# A nanobody against the helical face of a RelE/ParE toxin

A glutamate, flanked by isoleucines and leucines, stands in the middle of the helical face studied here. The target is a RelE/ParE family toxin of a type II toxin-antitoxin system from Saprospirales, or possibly one domain of it, and the binder is a nanobody.

Target sequence: MALRLEWTERAIIHLEELLNYWEDRNASKTYSLKLYSWIQTALKLLSYYPKSGRKTDNKRLFKKTVKDYFIYYTFDTNTLTIIAIIDIRRDPEYLKKFENIKIRH

Starting nanobody: EVQLVESGGGLVQPGGSLRLSCAASGGTSFFNPRGWFRQAPGKEREFVAAIILDGSSTAYADSVKGRFTISADNSKNTAYLQMNSLKPEDTAVYYCAKGLRKKGRDWGQGTLVTVSS

The two are predicted to dock like this:
């Protein structure tokens, strides 16, 4: 049974940022729509197979690669929660610090 | 220019329900989420809920999960916030936003929700 999908405010903001970035850069919605579709497909698969992503050093935080982005997420018995969507090419120190942030609950 | 008009605020007893609407005019984008924020007297404006307008992606503040539901009608450029099991601490001016990013976010004028006996 698929987990129920939830987003944090941060993750929705990240999604807004990346979709608008590509729309602005390309002067077109075409790639942003493809990228959104790829992200949604990945999230659907994760909702059935949440352990299929890669573990981070934070025990509860997983990541999944979609194109140029890491999708960071957590899950429990009922819910898959999208924490952040971050460009893979960000400064490695930024990514390391993010992955070490303690996820409360 | 985008204009946002909230409606549906009012006075309600604890445990009651209200449904807020946020109609947008002017250019809107699928890629800019619709959001609800609220500001109680003496407090900073806080996030309540957001939706991507295809309805597939929603976020909620922990304080409202299970009680509030955000939804959207793309054909009317309108987002809704169904508020159930209202508590006195939900009393605030509720603001609709287009976009959640601080830069470029558009606000409505707000609608007052009062939850009191």
């Amino acid at each position: 049974m698929a987990l129920r999908l939830e987003w944090t405010e941060r993750a929705i903001i990240h999604l807004e940022e990346l979709l608008n970035y590509w729309e602005d850069r390309n002067a077109s919605k075409t790639y942003s729509l493809k990228l959104y579709s790829w992200i949604q497909t990945a999230l659907k698969l994760l909702s059935y197979y949440p352990k299929s992503g890669r573990k981070t050093d934070n025990k509860r935080l997983f990541k999944k690669t979609v194109k140029d982005y890491f999708i960071y997420y957590t899950f429990d018995t009922n819910t898959l929660t999208i924490i952040a969507i971050i460009d893979i090419r960000r400064d490695p120190e930024y990514l390391k610090k993010f992955e070490n942030i303690k996820i409360r609950h | 220019e985008v204009q946002l008009v909230e409606s549906g605020g009012g006075l309600v007893q604890p445990g009651g329900s209200l449904r807020l609407s946020c109609a947008a005019s002017g250019g809107t984008s699928f890629f800019n989420p619709r959001g609800w924020f609220r500001q109680a007297p003496g407090k900073e404006r806080e996030f309540v809920a957001a939706i991507i307008l295809d309805g597939s992606s929603t976020a909620y503040a922990d304080s409202v999960k299970g009680r509030f539901t955000i939804s959207a009608d793309n054909s009317k450029n309108t987002a809704y916030l169904q508020m159930n099991s209202l508590k006195p601490e939900d009393t605030a001016v509720y603001y609709c936003a287009k976009g959640l990013r601080k830069k470029g976010r558009d606000w409505g004028q707000g609608t007052l929700v009062t939850v009191s006996s």

All structures and changes in binding are computed, and no measurement confirms them. Numbering runs sequentially along each chain, without an antibody scheme. Each round makes replacements in the template, the best binder so far.

## The binder's loops and the target's helices

Round 1. How is binding affected by Phe31Leu with Ser57Arg?

Result: Very negatively, the prediction says. Phe31 in CDR1 lies against target Leu19, Glu23, Lys29, Ser32 and Leu33, while Ser57 in CDR2 hydrogen-bonds to target Trp7. The variant has no reliable pose, so neither replacement can be singled out.

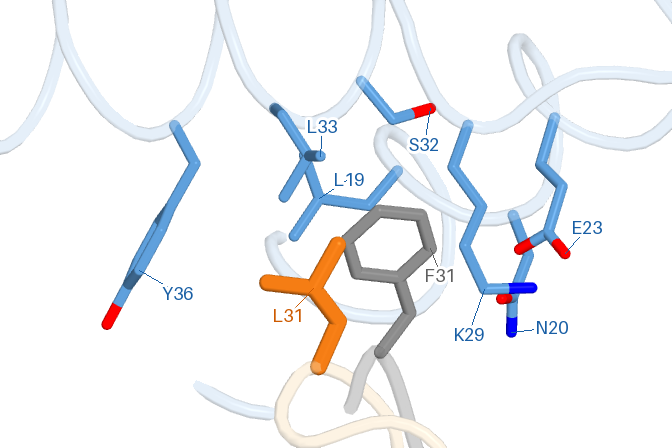
Phe31Leu near target Leu19, Glu23 and Leu33, with the old side chain gray, the new one orange and target residues blue. These views use one predicted model apiece and draw its polar contacts as dashes; the text goes by what most predictions agree on, which may be fewer bonds.

Round 2. Is binding lower or higher after Arg34Met and Leu100Ser?

Result: Predicted binding is far lower. Position 34 in CDR1 has no stable target contact either way. In CDR3, Ser100 keeps the backbone hydrogen bond to target Glu16 but abandons Ile12 and Ile13, probably leaving those greasy side chains poorly covered.

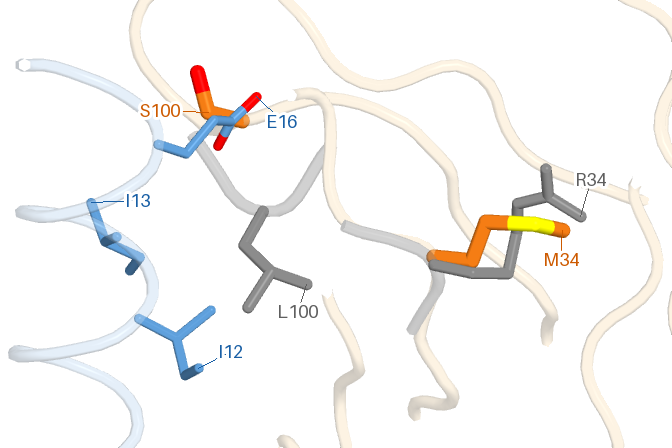
Leu100Ser and Arg34Met, with target Ile12, Ile13 and Glu16.

Round 3. Are Phe31Leu, Ser57Lys, Leu100Asn and Arg101Asn bad news for binding?

Result: Yes, very bad news in the model. They remove the ring at 31, the serine bonded to target Trp7, the leucine on target Ile12 and Ile13, and Arg101's salt bridge to target Glu16. No trustworthy pose shows which matters.

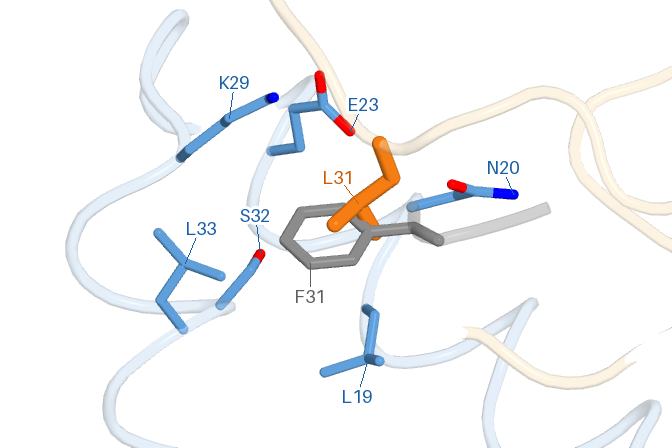
Phe31Leu beside target Leu19, Asn20, Glu23 and Leu33.

Round 4. Do Asp54Ser and Leu100Ser push affinity up or down?

Result: Sharply down, as computed. Ser54 in CDR2 loses the aspartate's hydrogen bond and packing with target Tyr36. Ser100 bonds to target Glu16 but again leaves the isoleucines, suggesting that a polar contact is a poor substitute for covering them.

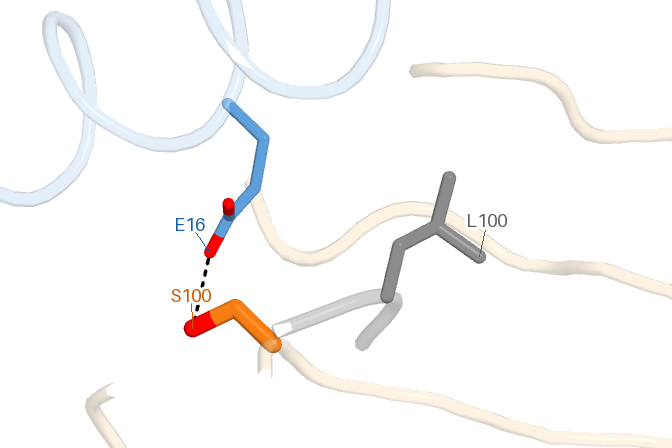
Leu100Ser by target Glu16, with the old binder laid onto the new pose.

Round 5. Is the combination of Phe30Tyr, Ala50Met, Ile52Phe and Ser56Ile an upgrade?

Result: No, a predicted downgrade. In CDR2, Met50 reaches target Glu9 and Ile12, and Phe52 extends from Ile12 and Leu15 to Glu16, Leu19 and Tyr36. However, Tyr30 in CDR1 loses target Tyr36, and Ile56 cannot make the serine's hydrogen bonds to target Tyr36 and Gln40. The added bulk apparently fails to compensate.

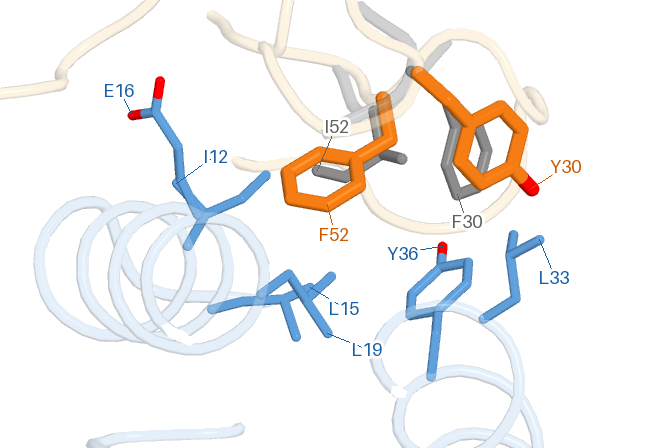
Ile52Phe and Phe30Tyr among target Ile12, Leu15, Leu19 and Tyr36.

Round 6. Does Ile52Leu with Ser57Val improve on the template?

Result: Yes, a modelled improvement, and this becomes the template. Leu52 moves from target Ile12 and Leu15 to Tyr36. Val57 gives up the hydrogen bond to target Trp7 but packs against both Trp7 and Ile12. Binder Thr58 also loses its backbone bond to Trp7, so nonpolar packing seems to outweigh those bonds.

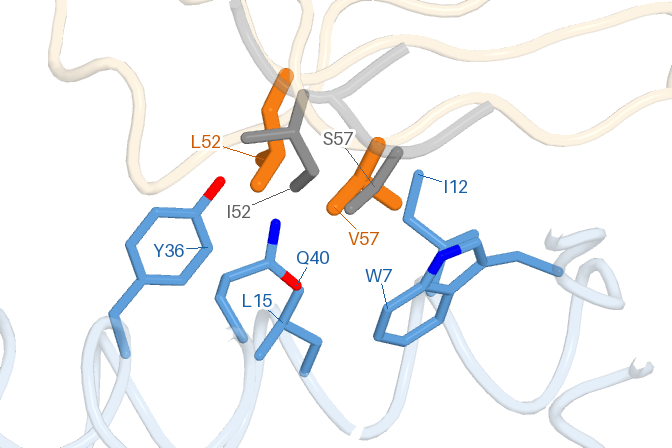
Ser57Val and Ile52Leu with target Trp7, Ile12, Leu15 and Tyr36.

## Around target Glu16 and Tyr36

Round 7. What does Gly99Pro do to binding?

Result: It helps in the prediction and is carried forward. Both residues only graze target Glu16, and contacts elsewhere are traded in both directions, so they offer no clear explanation. Proline may stiffen CDR3 in a useful shape.

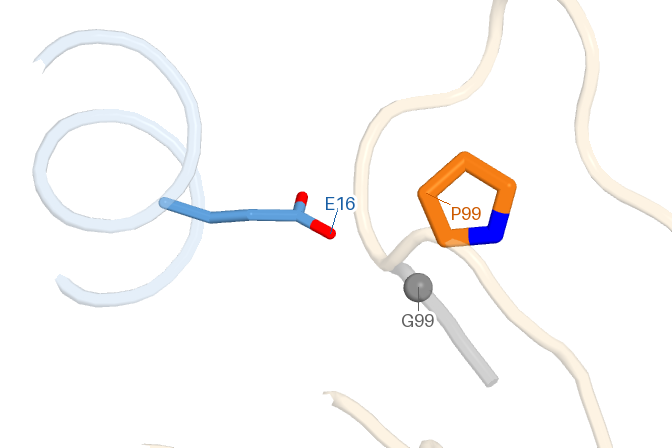
Gly99Pro next to target Glu16.

Round 8. Is binding lower or higher with Pro33Leu, Asp54Val, Gly55Tyr and Gly104Trp?

Result: Higher, as modelled, and all four enter the template. In CDR1, binder Leu33 adds target Ile12 and Ile13 to the proline's contact with Glu16. Where glycines had no lasting contact, Tyr55 in CDR2 rests on target Tyr36, and Trp104 in CDR3 covers target Ile13 and hydrogen-bonds to Glu9. Position 54 is off the target before and after. Burying more nonpolar surface plausibly helps, though the credit cannot be divided.

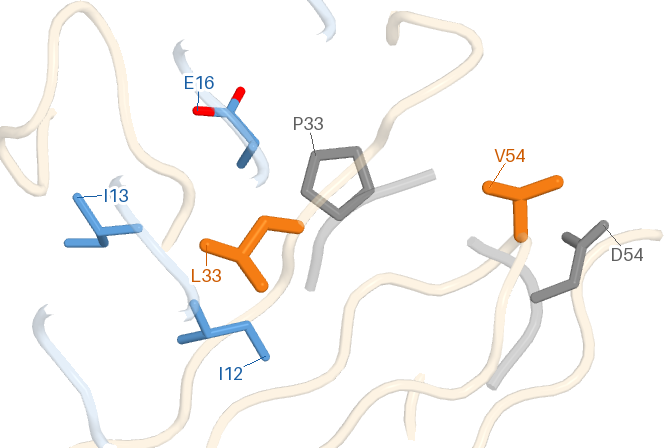
Pro33Leu and Asp54Val, with target Ile12, Ile13 and Glu16.

Round 9. Do Phe30Ser, Leu33Ala, Tyr55Gly and Lys102Arg spell trouble for binding?

Result: Yes, binding is predicted to weaken. Ser30 trades packing on target Lys29 for hydrogen bonds to Glu23. Arg102 in CDR3 gains a salt bridge to target Glu17 but leaves Ile13. Ala33 no longer reaches the target isoleucines, and Gly55 scarcely meets target Tyr36. The polar gains appear too small to repay the lost packing.

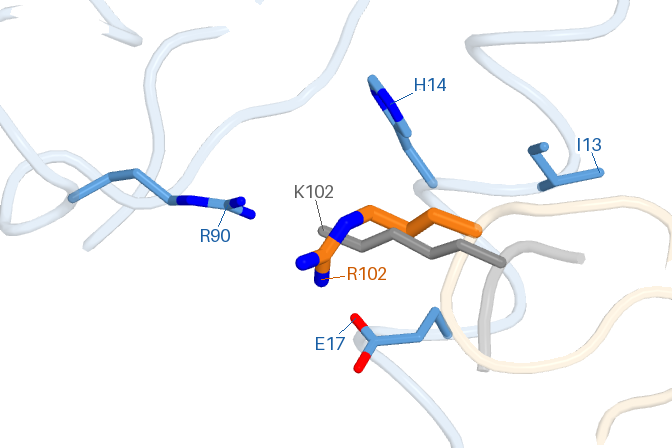
Lys102Arg near target Ile13, His14, Glu17 and Arg90.

Round 10. Which way do Phe30Leu, Leu52Trp, Pro99Arg and Arg101Gln move affinity?

Result: Down, by computation. Trp52 adds target Leu19 to the Leu15 and Glu16 that Leu52 now touches, and Arg99 forms salt bridges with target Glu16 and Glu17. Leu30 and Gln101 lack stable contacts, and binder Phe31 loses target Leu19 and Asn20. The larger Trp52 may crowd Phe31, or CDR3 may miss its proline.

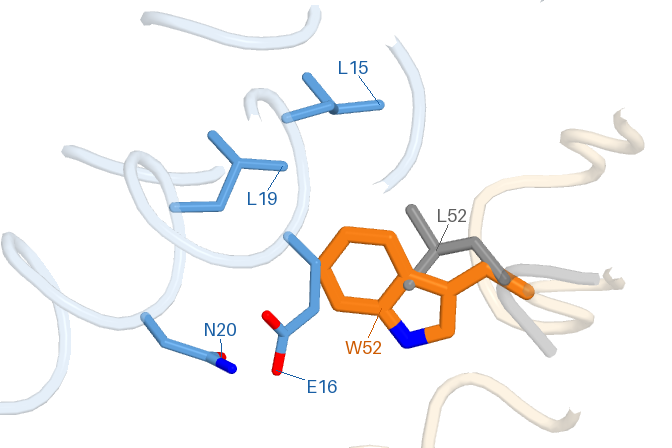
Leu52Trp against target Leu15, Glu16, Leu19 and Asn20.

Round 11. Is Tyr55Trp an upgrade?

Result: More of a sidegrade in the prediction, so Tyr55 stays. Tryptophan keeps target Tyr36 and also reaches target Leu19 and Leu33. Either ring seems adequate, and the extra reach brings no evident benefit.

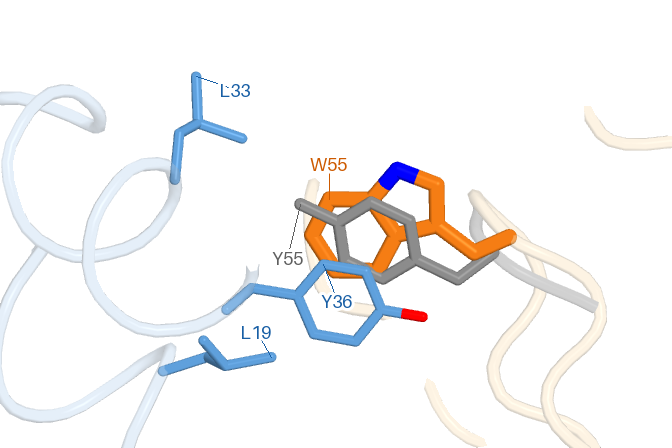
Tyr55Trp with target Leu19, Leu33 and Tyr36.

## CDR1 and the target's Asn20

Round 12. Does Phe31Leu alone beat the template?

Result: No, it is a predicted step backward. Leucine touches target Glu16, Leu19 and Asn20, but loses Glu23, Ser32, Leu33 and the backbone bond to Asn20. This isolated change suggests that the broad ring is needed to span the two helices, consistent with rounds 1 and 3.

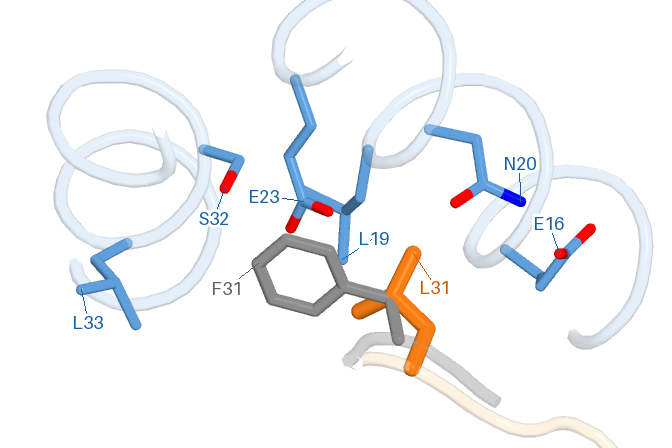
Phe31Leu among target Leu19, Asn20, Glu23, Ser32 and Leu33.

Round 13. How is binding affected by Ser29Leu?

Result: Hardly at all in the model, and the template stands. Ser29 hydrogen-bonds to target Asn20, whereas leucine only brushes Asn20 and Glu16. That bond appears dispensable.

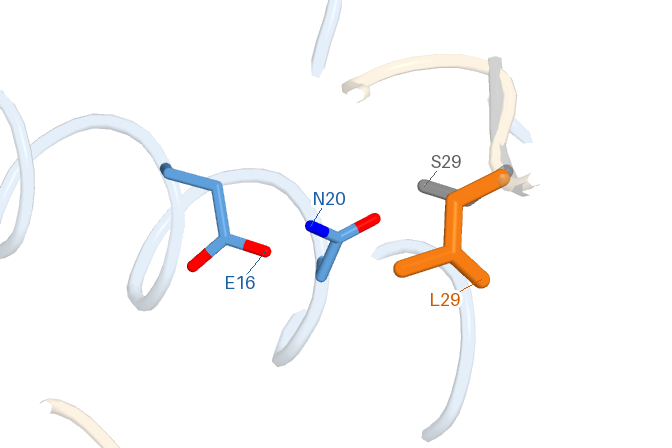
Ser29Leu beside target Glu16 and Asn20.

Round 14. Is binding lower or higher after Ser29Thr and Leu33Val?

Result: Neither; it is computed to be much the same, and the template is kept. Thr29 preserves the bond to target Asn20 and adds packing there. Val33 retains target Glu16 but loses Ile12 and Ile13, while binder Leu52 picks up Ile12, perhaps compensating.

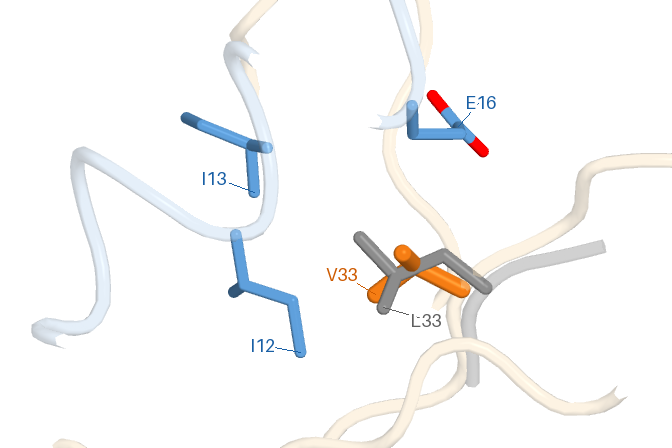
Ser29Thr's companion replacement, Leu33Val, near target Ile12, Ile13 and Glu16.

## The nonpolar patch around target Ile12

Round 15. Are Ala50Gly, Leu52Trp, Tyr55Arg and Ala59Lys bad news?

Result: Yes, the predicted loss is large, with no dependable pose. The original CDR2 residues cover target Trp7, Ile12, Leu15 and Tyr36. Two long, positively charged side chains probably suit this largely nonpolar surface poorly, although the other replacements may contribute.

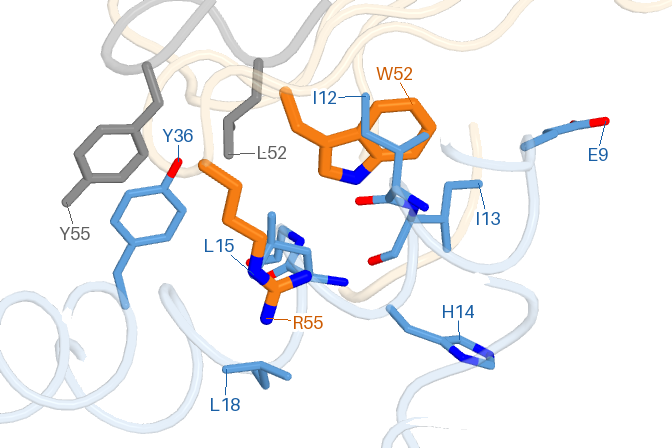
Tyr55Arg and Leu52Trp near target Ile12, Leu15 and Tyr36, with the variant laid onto the template's pose.

Round 16. Do Leu33Pro and Ile51Val push affinity up or down?

Result: Far down, in the prediction. Position 51 in CDR2 only skims target Ile12 either way. Pro33 loses the target isoleucines, but so does the tolerated Val33. Here binder Ser29 and Phe31 also lose their bonds to target Asn20, and Phe31 leaves target Leu33, hinting that proline reshapes CDR1.

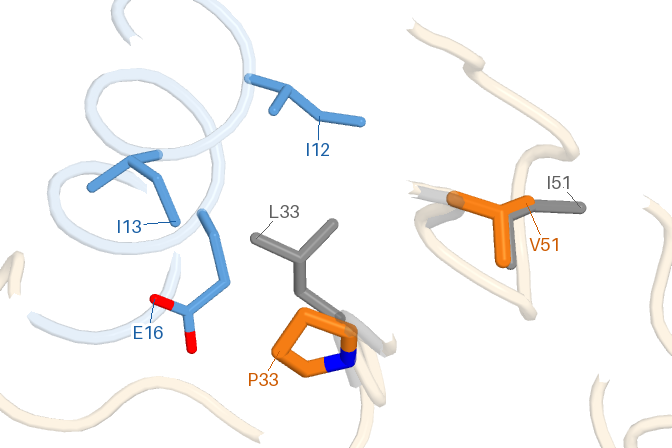
Leu33Pro and Ile51Val with target Ile12, Ile13 and Glu16.

Round 17. Is Leu33His with Leu52Asn an upgrade?

Result: No, a severe modelled downgrade, without a credible pose. Both leucines, which cover target Ile12, Ile13, Leu15 and Glu16 between them, become polar. Burying polar groups against that patch is likely to be costly.

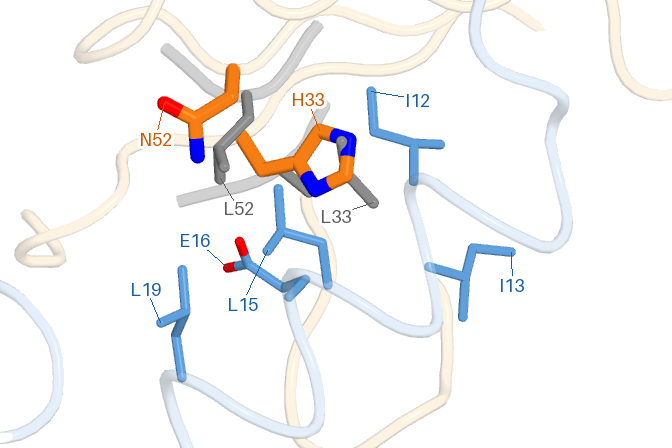
Leu33His and Leu52Asn near target Ile12, Ile13, Leu15 and Glu16.

Round 18. Does Leu33Arg with Tyr55Met improve on the template?

Result: No, predicted binding falls. Arg33 keeps target Ile13 and forms a salt bridge with Glu16, but leaves Ile12. Met55 touches target Leu19 and Tyr36, though without a ring. As in round 10, pairing with Glu16 does not rescue the combination.

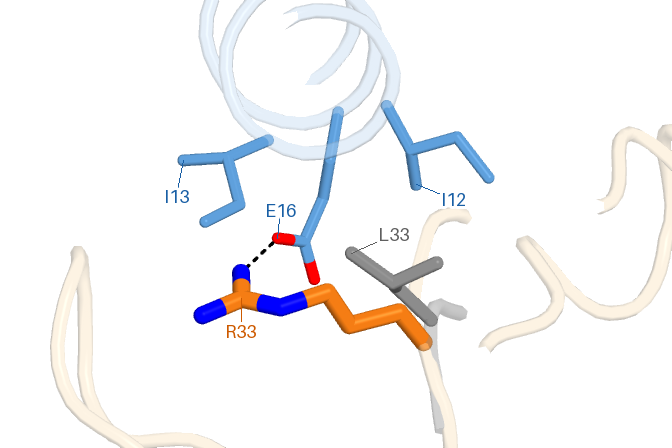
Leu33Arg facing target Ile12, Ile13 and Glu16.

Round 19. How does binding respond to Leu33Ala, Tyr55Gly, Val57Thr and Arg101Gly?

Result: Negatively, as computed. Thr57 keeps target Trp7 and Ile12, adds Leu15 and hydrogen-bonds to Tyr36. Position 101 stays marginal beside target Glu17. Ala33 and Gly55 shed the same packing as in round 9, making them plausible but unproven causes.

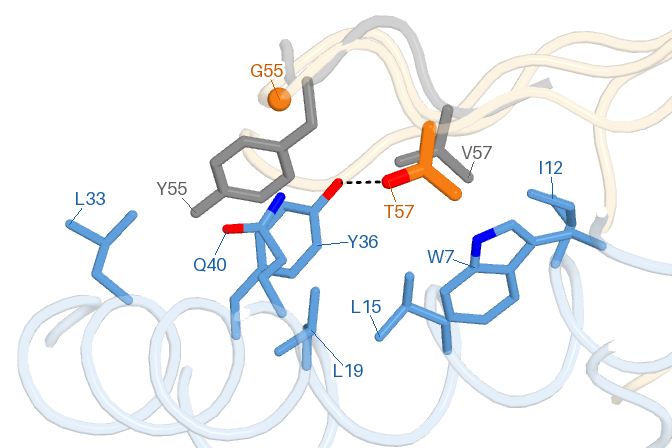
Val57Thr and Tyr55Gly with target Trp7, Ile12, Leu15 and Tyr36.

## What this target wants

The best design comes from round 8 and carries Pro33Leu, Ile52Leu, Asp54Val, Gly55Tyr, Ser57Val, Gly99Pro and Gly104Trp. It is predicted to bind far better than the starting nanobody, with a confidently modelled interface.

Final nanobody: EVQLVESGGGLVQPGGSLRLSCAASGGTSFFNLRGWFRQAPGKEREFVAAILLVYSVTAYADSVKGRFTISADNSKNTAYLQMNSLKPEDTAVYYCAKPLRKKWRDWGQGTLVTVSS

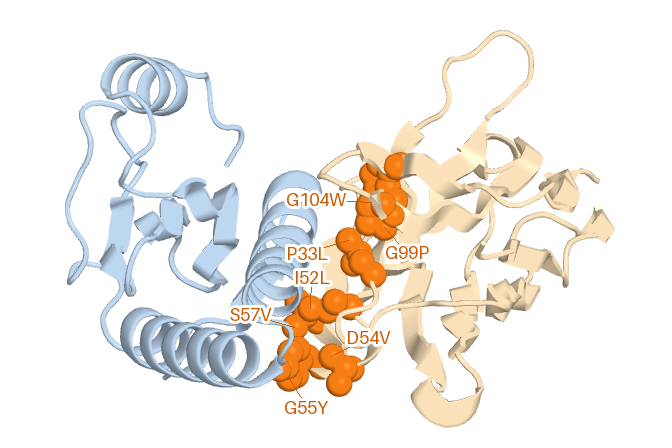
The whole final complex, with the target pale blue, the binder pale orange and side chains that differ from the start as orange spheres.

The predictions favor nonpolar cover over target Trp7, Ile12, Ile13, Leu15, Leu19 and Tyr36. On the binder, the clearest single-position evidence supports phenylalanine over leucine at 31, proline over glycine at 99, and either tyrosine or tryptophan at 55. Combined replacements point to leucine or valine at 33, leucine at 52, valine at 57 and tryptophan at 104, with Leu100 retained. Binder Ala50 and Ala59 complete the cover of target Ile12, while framework Phe47 and Lys65 meet target Glu9 and Glu6. Position 29 is tolerant.

The predictions disfavor combinations that put alanine, proline or polar residues at 33, aromatics or asparagine at 52, positive charges at 55, 57 or 59, or small polar residues at 100. Above all, they argue against trading nonpolar packing for salt bridges to the target's glutamates.